Engineer: The site's most distinctive residue is an aspartate, part of an acidic cluster on our target, an ISL3 family transposase from Brevibacillus, or possibly one domain of it.

The target is: MTSAFQEMAVDMCRSRDLLSVAKQLSVAYSTLERWYYQLAPQRLAQPKEHGAPEGVCLDEFALQKGHKYGVNLMDAQTGHIWQVTEGRSREQVRNALQQWPFRKAPHVVVTDLAPGMAETVCQVWKHTLVVADKFHVIQLF

The starting minibinder is: NMSKAERREMRRRIARGSVKLIKEKGWSPEQVQEVVQEAYIEMLGVSAKEANRIVDEKFEEYLNQ

Here is the predicted structure of the unmutated complex.
Amino acid sequence: MTSAFQEMAVDMCRSRDLLSVAKQLSVAYSTLERWYYQLAPQRLAQPKEHGAPEGVCLDEFALQKGHKYGVNLMDAQTGHIWQVTEGRSREQVRNALQQWPFRKAPHVVVTDLAPGMAETVCQVWKHTLVVADKFHVIQLF
Amino acid sequence: NMSKAERREMRRRIARGSVKLIKEKGWSPEQVQEVVQEAYIEMLGVSAKEANRIVDEKFEEYLNQ
């Protein structure tokens, strides 16, 4: 398979769980997972060609629906994903934040993750505003 | 009800609007969080297209003050 096909497959995973993409493209799940992690470091290698993100979205995604989840860190303006985790623990997210390829932290992070994750972000990016997606809480009112 | 992709797009819009309020108006975290809360309340039960419109209009309202 060509690198262009791999890049397309990985881009589809930005908005869909990995297992669903693998099924649609008839690619083995483990193969798509390997491609996904192989391509993330390449995006991290070119921060000087991209302005530092001012707003970032932290989104959970399924590596394997119902079983394995990751978190991506996406530039809200451009849609570029600069960091990806395997897993959604506070430690895994903290490591991704600490490996941020830009010198400047974003002004804002918007996340759908649990409230403890906001503390984790603030520990690394002390001046960043964290906005938690509280849509499910608001729906109760 | 909004799909994961639609909610992701809404979160991107919230992030972009929040950046503008901080940079252009010097707003505090608390002020920005209140705008986001207002937007969430207004978008209850609406389509994704309408939710996106509400978010955009809410931030523009405060950017024009």

How do they meet?

Analyst: That aspartate, the target's D133, joins D59 and D112 in salt bridges with binder R11. Two binder helices also cover nonpolar target residues, including V108, V110, L129 and V131. All structures and outcomes here come from prediction rather than measurement, so real binding may differ. Each mutant is compared with the parent, the best design so far.

Engineer: Would P to K at position 29 strengthen the binder's grip?

Analyst: No, the predicted grip is far weaker, and the parent stays. P29, in the second helix, rests on target L129. With lysine no reliable pose emerges, perhaps because a long, charged chain suits that nonpolar spot poorly.

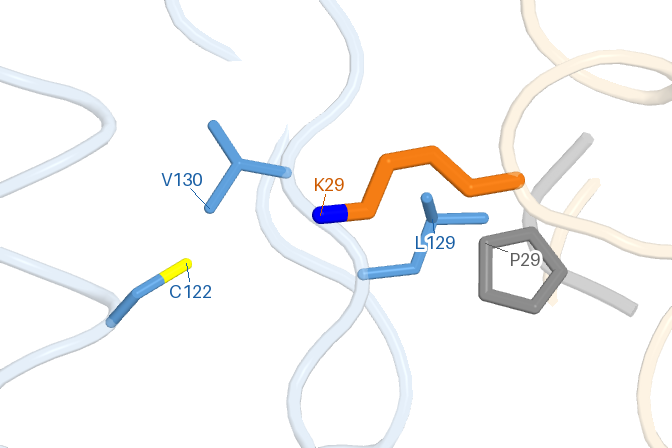
P to K at position 29 near target C122, L129 and V130, with the old side chain gray, the new one orange and target residues blue. Each close-up shows one of several predicted models, with close polar atoms joined by dashes; the description keeps to bonds found in a majority of the models.

Engineer: Could P to S at position 29 boost affinity?

Analyst: Yes, predicted affinity rises, and this becomes the parent. Serine keeps the contact with target L129, so a compact residue seems to fit. Elsewhere, binder A5 meets target Y29, though binder E9 nears the like-charged target D17.

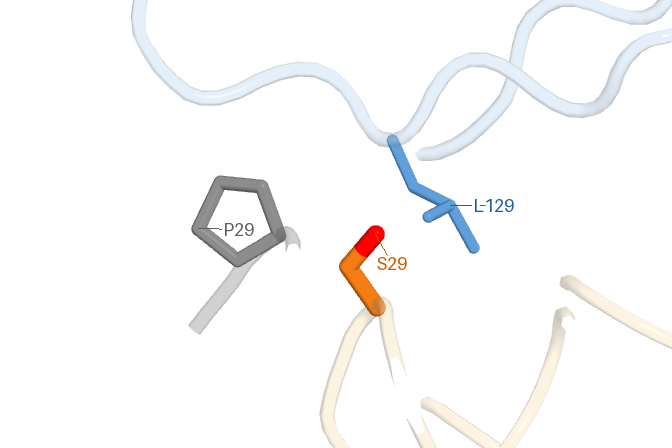
P to S at position 29, beside target L129.

Engineer: Will the target be bound less tightly after A to K at position 15?

Analyst: Yes, far less tightly in the prediction, so we keep the parent. A15, in the first helix, sits against target V110. The lysine mutant has no dependable placement, suggesting too little room for bulk or charge.

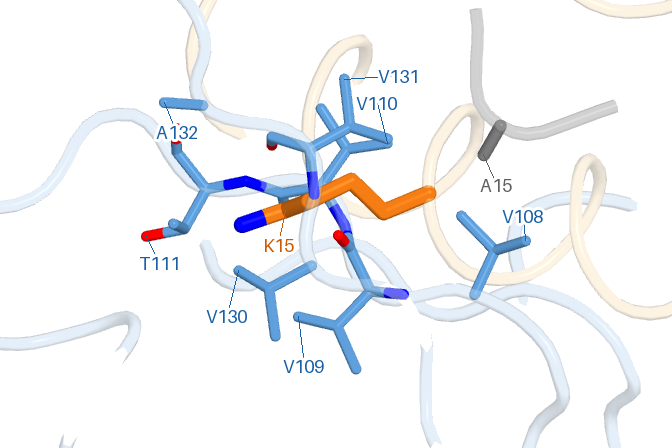
A to K at position 15, overlaid on the parent's pose near target V108, V110 and V131.

Engineer: Would V to L at position 32 strengthen the grip?

Analyst: Yes, modelled binding strengthens, giving a new parent. In the second helix, valine touches target L129, whereas leucine reaches V131, and its extra length may fill that nonpolar space better. Binder I22 gains target H107, and the E9 repulsion disappears, although binder R8 and V19 lose packing on target D59 and V108 respectively.

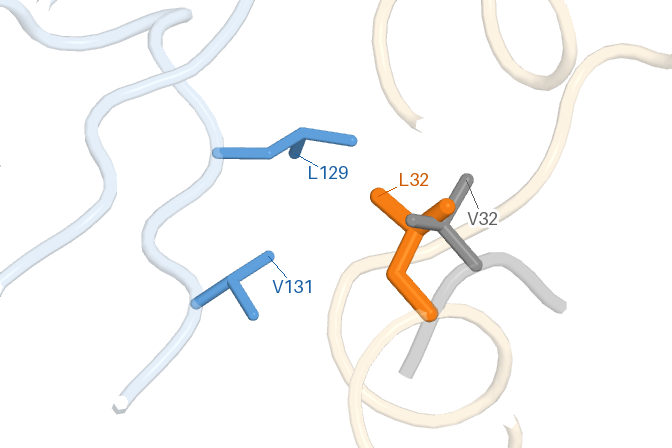
V to L at position 32, with target L129 and V131.

Engineer: Could Q to Y at position 33 raise affinity?

Analyst: No, expected affinity falls sharply, and the parent stands. Q33 lies against target A132 and hydrogen bonds to its backbone. Tyrosine leaves the pose uncertain, probably because its ring cannot reproduce the amide's fit to that strand.

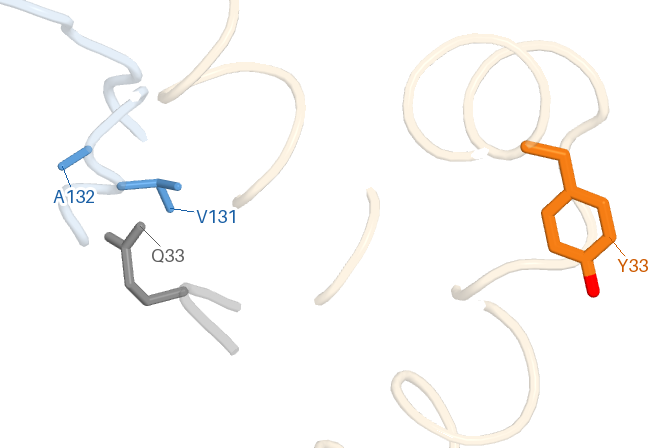
Q to Y at position 33, overlaid on the parent's pose beside target V131 and A132.

Engineer: Will binding be looser with I to A at position 22 plus Q to M at position 37?

Analyst: Yes, it is predicted to be much looser, so neither is kept. I22, in the first helix, covers target H107, V108 and L129. Alanine holds no lasting contact, and the binder sits differently. Position 37 has no stable partner before or after. Lost packing is a plausible cause, but the mutations are not separated.

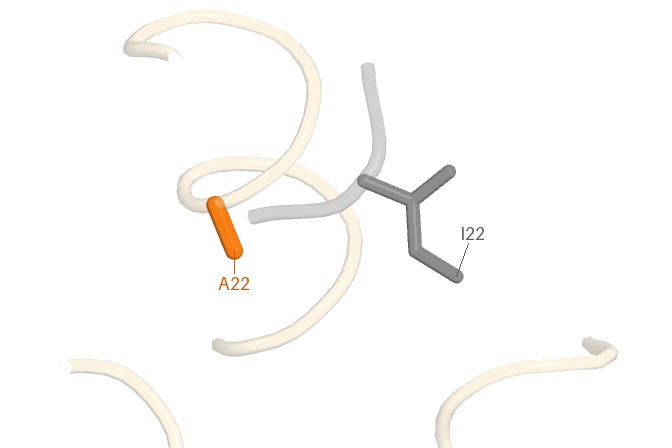
I to A at position 22, with the parent overlaid on the new pose and no target residue near enough to draw.

Engineer: Would A to E at position 5, with I to A at position 22, tighten the grip?

Analyst: No, the computed grip is far weaker, and we discard both. The parent's A5 has no consistent target contact, while I22 covers that same patch. This mutant finds no trustworthy pose. Suspicion falls on the shared alanine at 22, without proof.

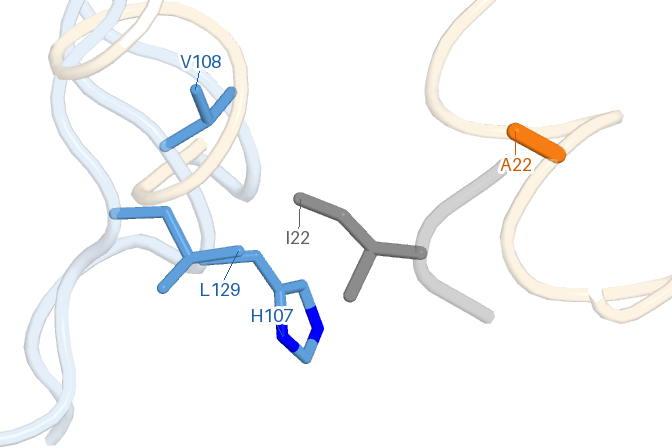
I to A at position 22, overlaid on the parent's pose near target H107, V108 and L129.

Engineer: Could L to P at position 44 boost affinity?

Analyst: No, predicted binding stays level, and the parent remains. L44, in a loop, leans on target I138, while proline only grazes F141. That leucine contact appears dispensable.

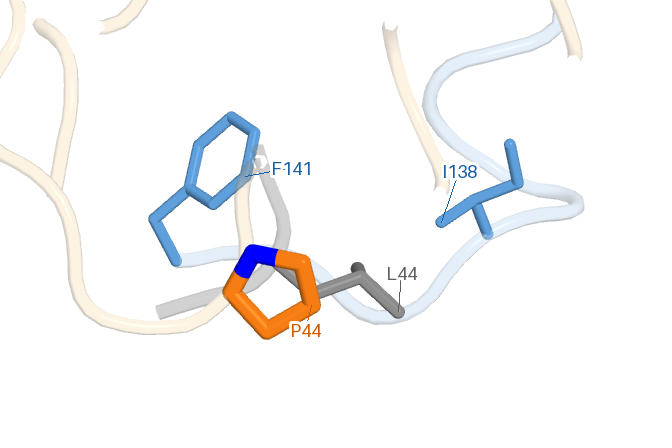
L to P at position 44, with target I138 and F141.

Engineer: Will the target be held less tightly after S to Y at position 28?

Analyst: Yes, far less tightly by prediction, so serine stays. This loop residue just brushes target L129, and tyrosine finds no regular partner. The binder shifts: its M10 gains target D133 and K134, but I22, L32 and Y40 lose target V108, V131 and I138 respectively. The bulky ring may disturb the turn between the helices.

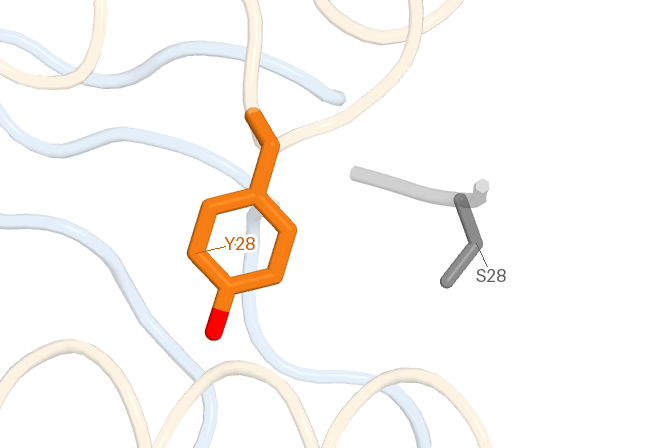
S to Y at position 28, with the parent overlaid on the new pose and no target residue within drawing range.

Engineer: Would K to E at position 23 strengthen the hold?

Analyst: No, the modelled hold weakens greatly, and the parent is unchanged. K23 lies against target E54 and H107, forming a salt bridge with E54. With glutamate the pose is unresolved, plausibly because attraction becomes repulsion.

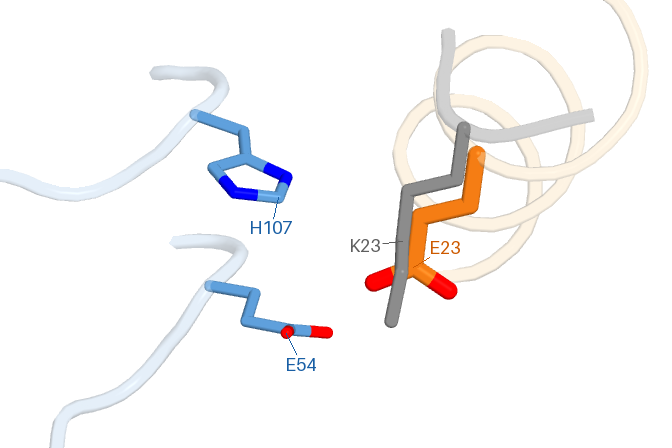
K to E at position 23, beside target E54 and H107.

Engineer: Could Y to A at position 40 improve affinity?

Analyst: No, expected affinity is about the same, so tyrosine stays. Y40, in the second helix, hydrogen bonds to target D133 and packs along D133, K134, F135 and I138. Alanine retains F135 and I138. Binder R8, M10 and R11 gain packing on target D59, F135 and C57 respectively, which may compensate.

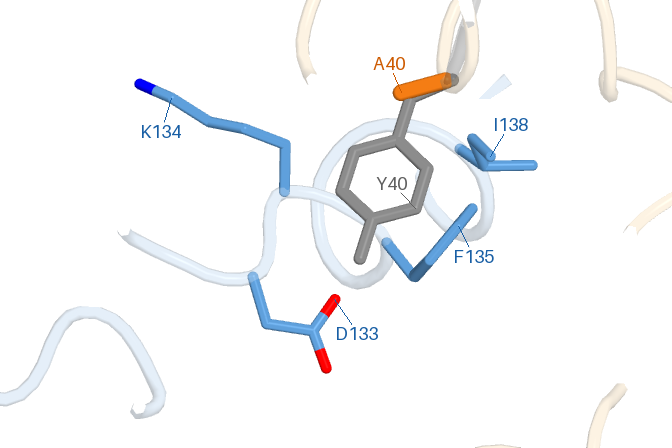
Y to A at position 40, with target D133, K134, F135 and I138.

Engineer: Will binding loosen after I to M at position 14 and W to Y at position 27?

Analyst: Yes, predicted binding loosens, and neither carries forward. I14 rests on target V110, which methionine scarcely reaches. Either ring at loop position 27 only skims target L129. Poorer packing at 14 may be responsible, though the pair leaves that open.

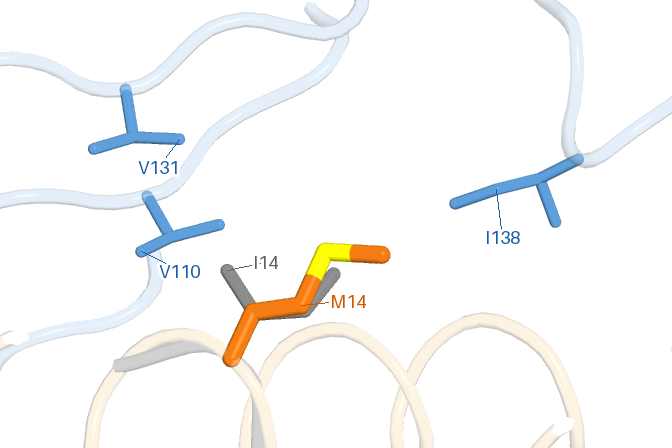
I to M at position 14, near target V110, V131 and I138.

Engineer: Would R to F at position 8 strengthen the grip?

Analyst: No, the computed grip is much weaker, so arginine stays. R8 forms a salt bridge with target D59, hydrogen bonds to the backbone of target R14 and touches M74. Phenylalanine keeps only M74, and the binder moves. The polar interactions seem to hold this end of the first helix in place.

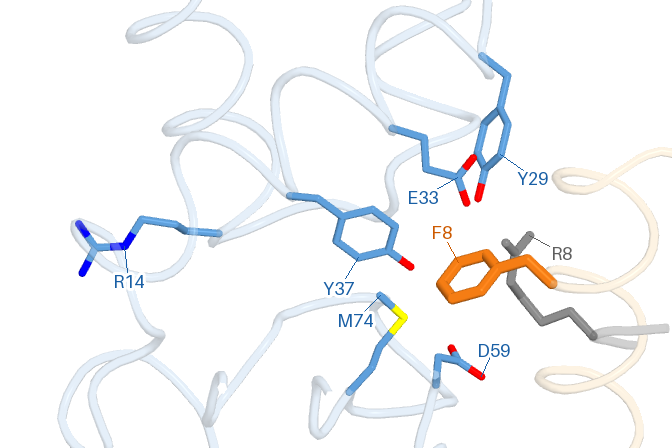
R to F at position 8, with target residues including R14, D59 and M74.

Engineer: Could R to K at position 12, with S to L at position 29, boost affinity?

Analyst: No, predicted affinity drops steeply, and both are dropped. R12 packs against target M74 and A76 and hydrogen bonds to the backbones of A76 and Q77. In this parent, S29 bonds to target V130's backbone. The mutant has no convincing pose. Lysine lacks arginine's broad bonding group and leucine lacks a hydroxyl, so either could be responsible.

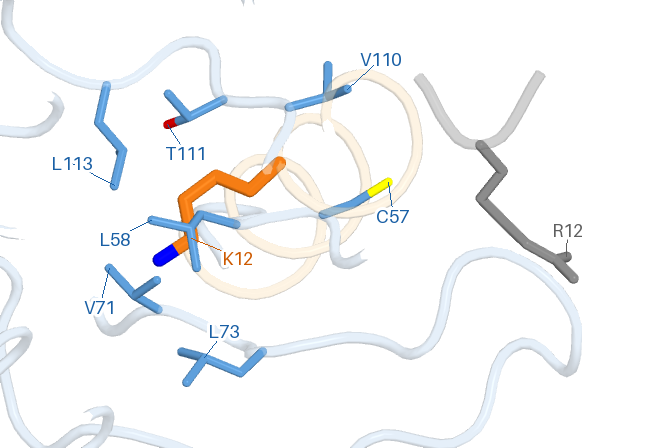
R to K at position 12, overlaid on the parent's pose near target C57, L73 and V110.

Engineer: Will the hold be weaker after I to A at position 14 and S to M at position 18?

Analyst: Yes, far weaker in the model, so the parent continues. Position 14 trades target V110 for I138, and position 18 extends from target V108 to V131 and F141 too. The pose shifts, pulling binder I22 off target V108 and L129, and binder L32 off V131. Together the mutations seem to displace useful packing.

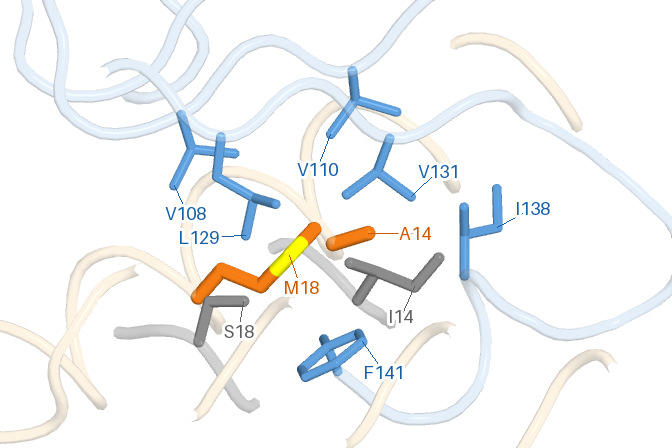
I to A at position 14 and S to M at position 18, with the parent overlaid on the new pose near target V108, V110, V131 and F141.

Engineer: Would Q to M at position 33 strengthen binding?

Analyst: No, predicted binding is far weaker, and glutamine stays. Methionine is similar in size but cannot replace the hydrogen bond to target A132's backbone, and no clear pose forms. Alongside the tyrosine result, this suggests the amide matters.

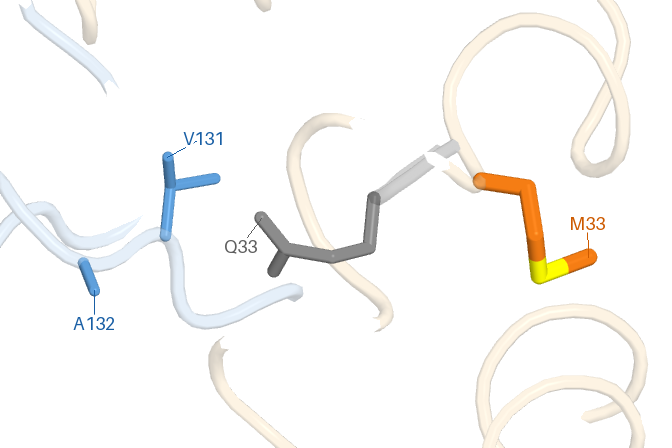
Q to M at position 33, beside target V131 and A132.

Engineer: Could A to E at position 5, with Q to M at position 37, raise affinity?

Analyst: Yes, expected affinity rises, making this the parent. Neither original residue has a persistent contact. Now E5 brushes target L19 and Y29, and M37 settles on the nonpolar target I138. Binder R7 gains a salt bridge with target D133, and binder R8 packs on D59. Neither mutation earns sole credit, but their success together further implicates alanine at 22 in the earlier pairs.

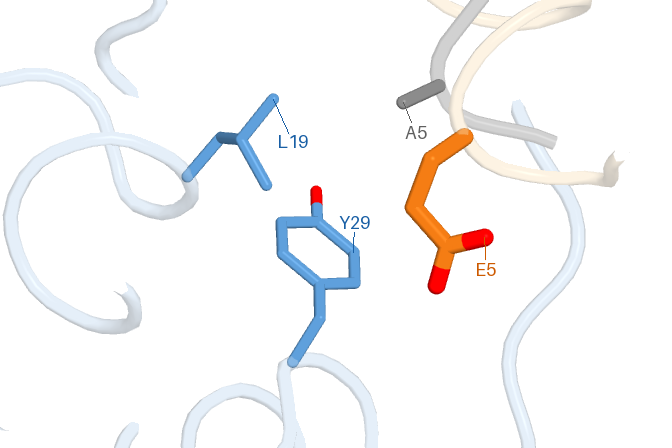
A to E at position 5, near target L19 and Y29.

Engineer: Will the target be bound less tightly after I to H at position 22?

Analyst: Yes, far less tightly in the prediction, so isoleucine stays. Histidine keeps target L129 but loses H107 and V108. Binder R7 also loses its salt bridge, and binder K23 leaves H107. A flat, polar ring probably fills this patch less well than a branched hydrocarbon.

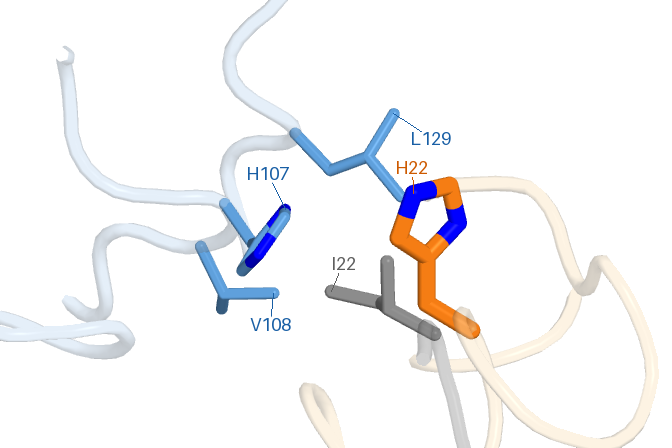
I to H at position 22, with target H107, V108 and L129.

Engineer: Which design comes out best overall?

Analyst: The one with A to E at position 5, P to S at 29, V to L at 32 and Q to M at 37. It is predicted to bind far better than the start.

Its sequence is: NMSKEERREMRRRIARGSVKLIKEKGWSSEQLQEVVMEAYIEMLGVSAKEANRIVDEKFEEYLNQ

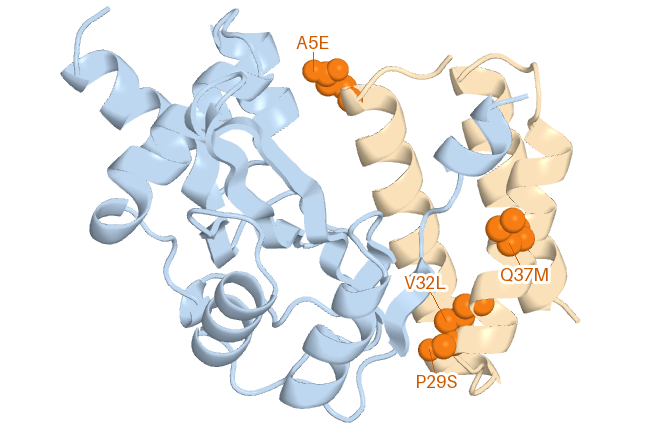
The final complex, with the target pale blue, the binder pale orange and side chains that differ from the start as orange spheres.

Engineer: So what does this target want from a binder?

Analyst: The predictions favor positive charge facing its acids: binder R8 near target E33 and D59, and K23 at E54. Binder R11 bridges the aspartate cluster and R12 bonds to the target backbone, though neither is mutated alone.

They also favor fitted nonpolar packing, with binder I22 over target H107, V108 and L129, L32 on V131, and small A15 and probably I14 on V110. Binder S29 and Q33 supply hydrogen bonds to the target backbone at V130 and A132. E5 and M37 help as a pair, while positions 40 and 44 tolerate the substitutions tried.

The predictions argue against lysine at 15 or 29, tyrosine at 28, a smaller or polar residue at 22, and giving up the positive charge at 8 or 23 or the amide at 33.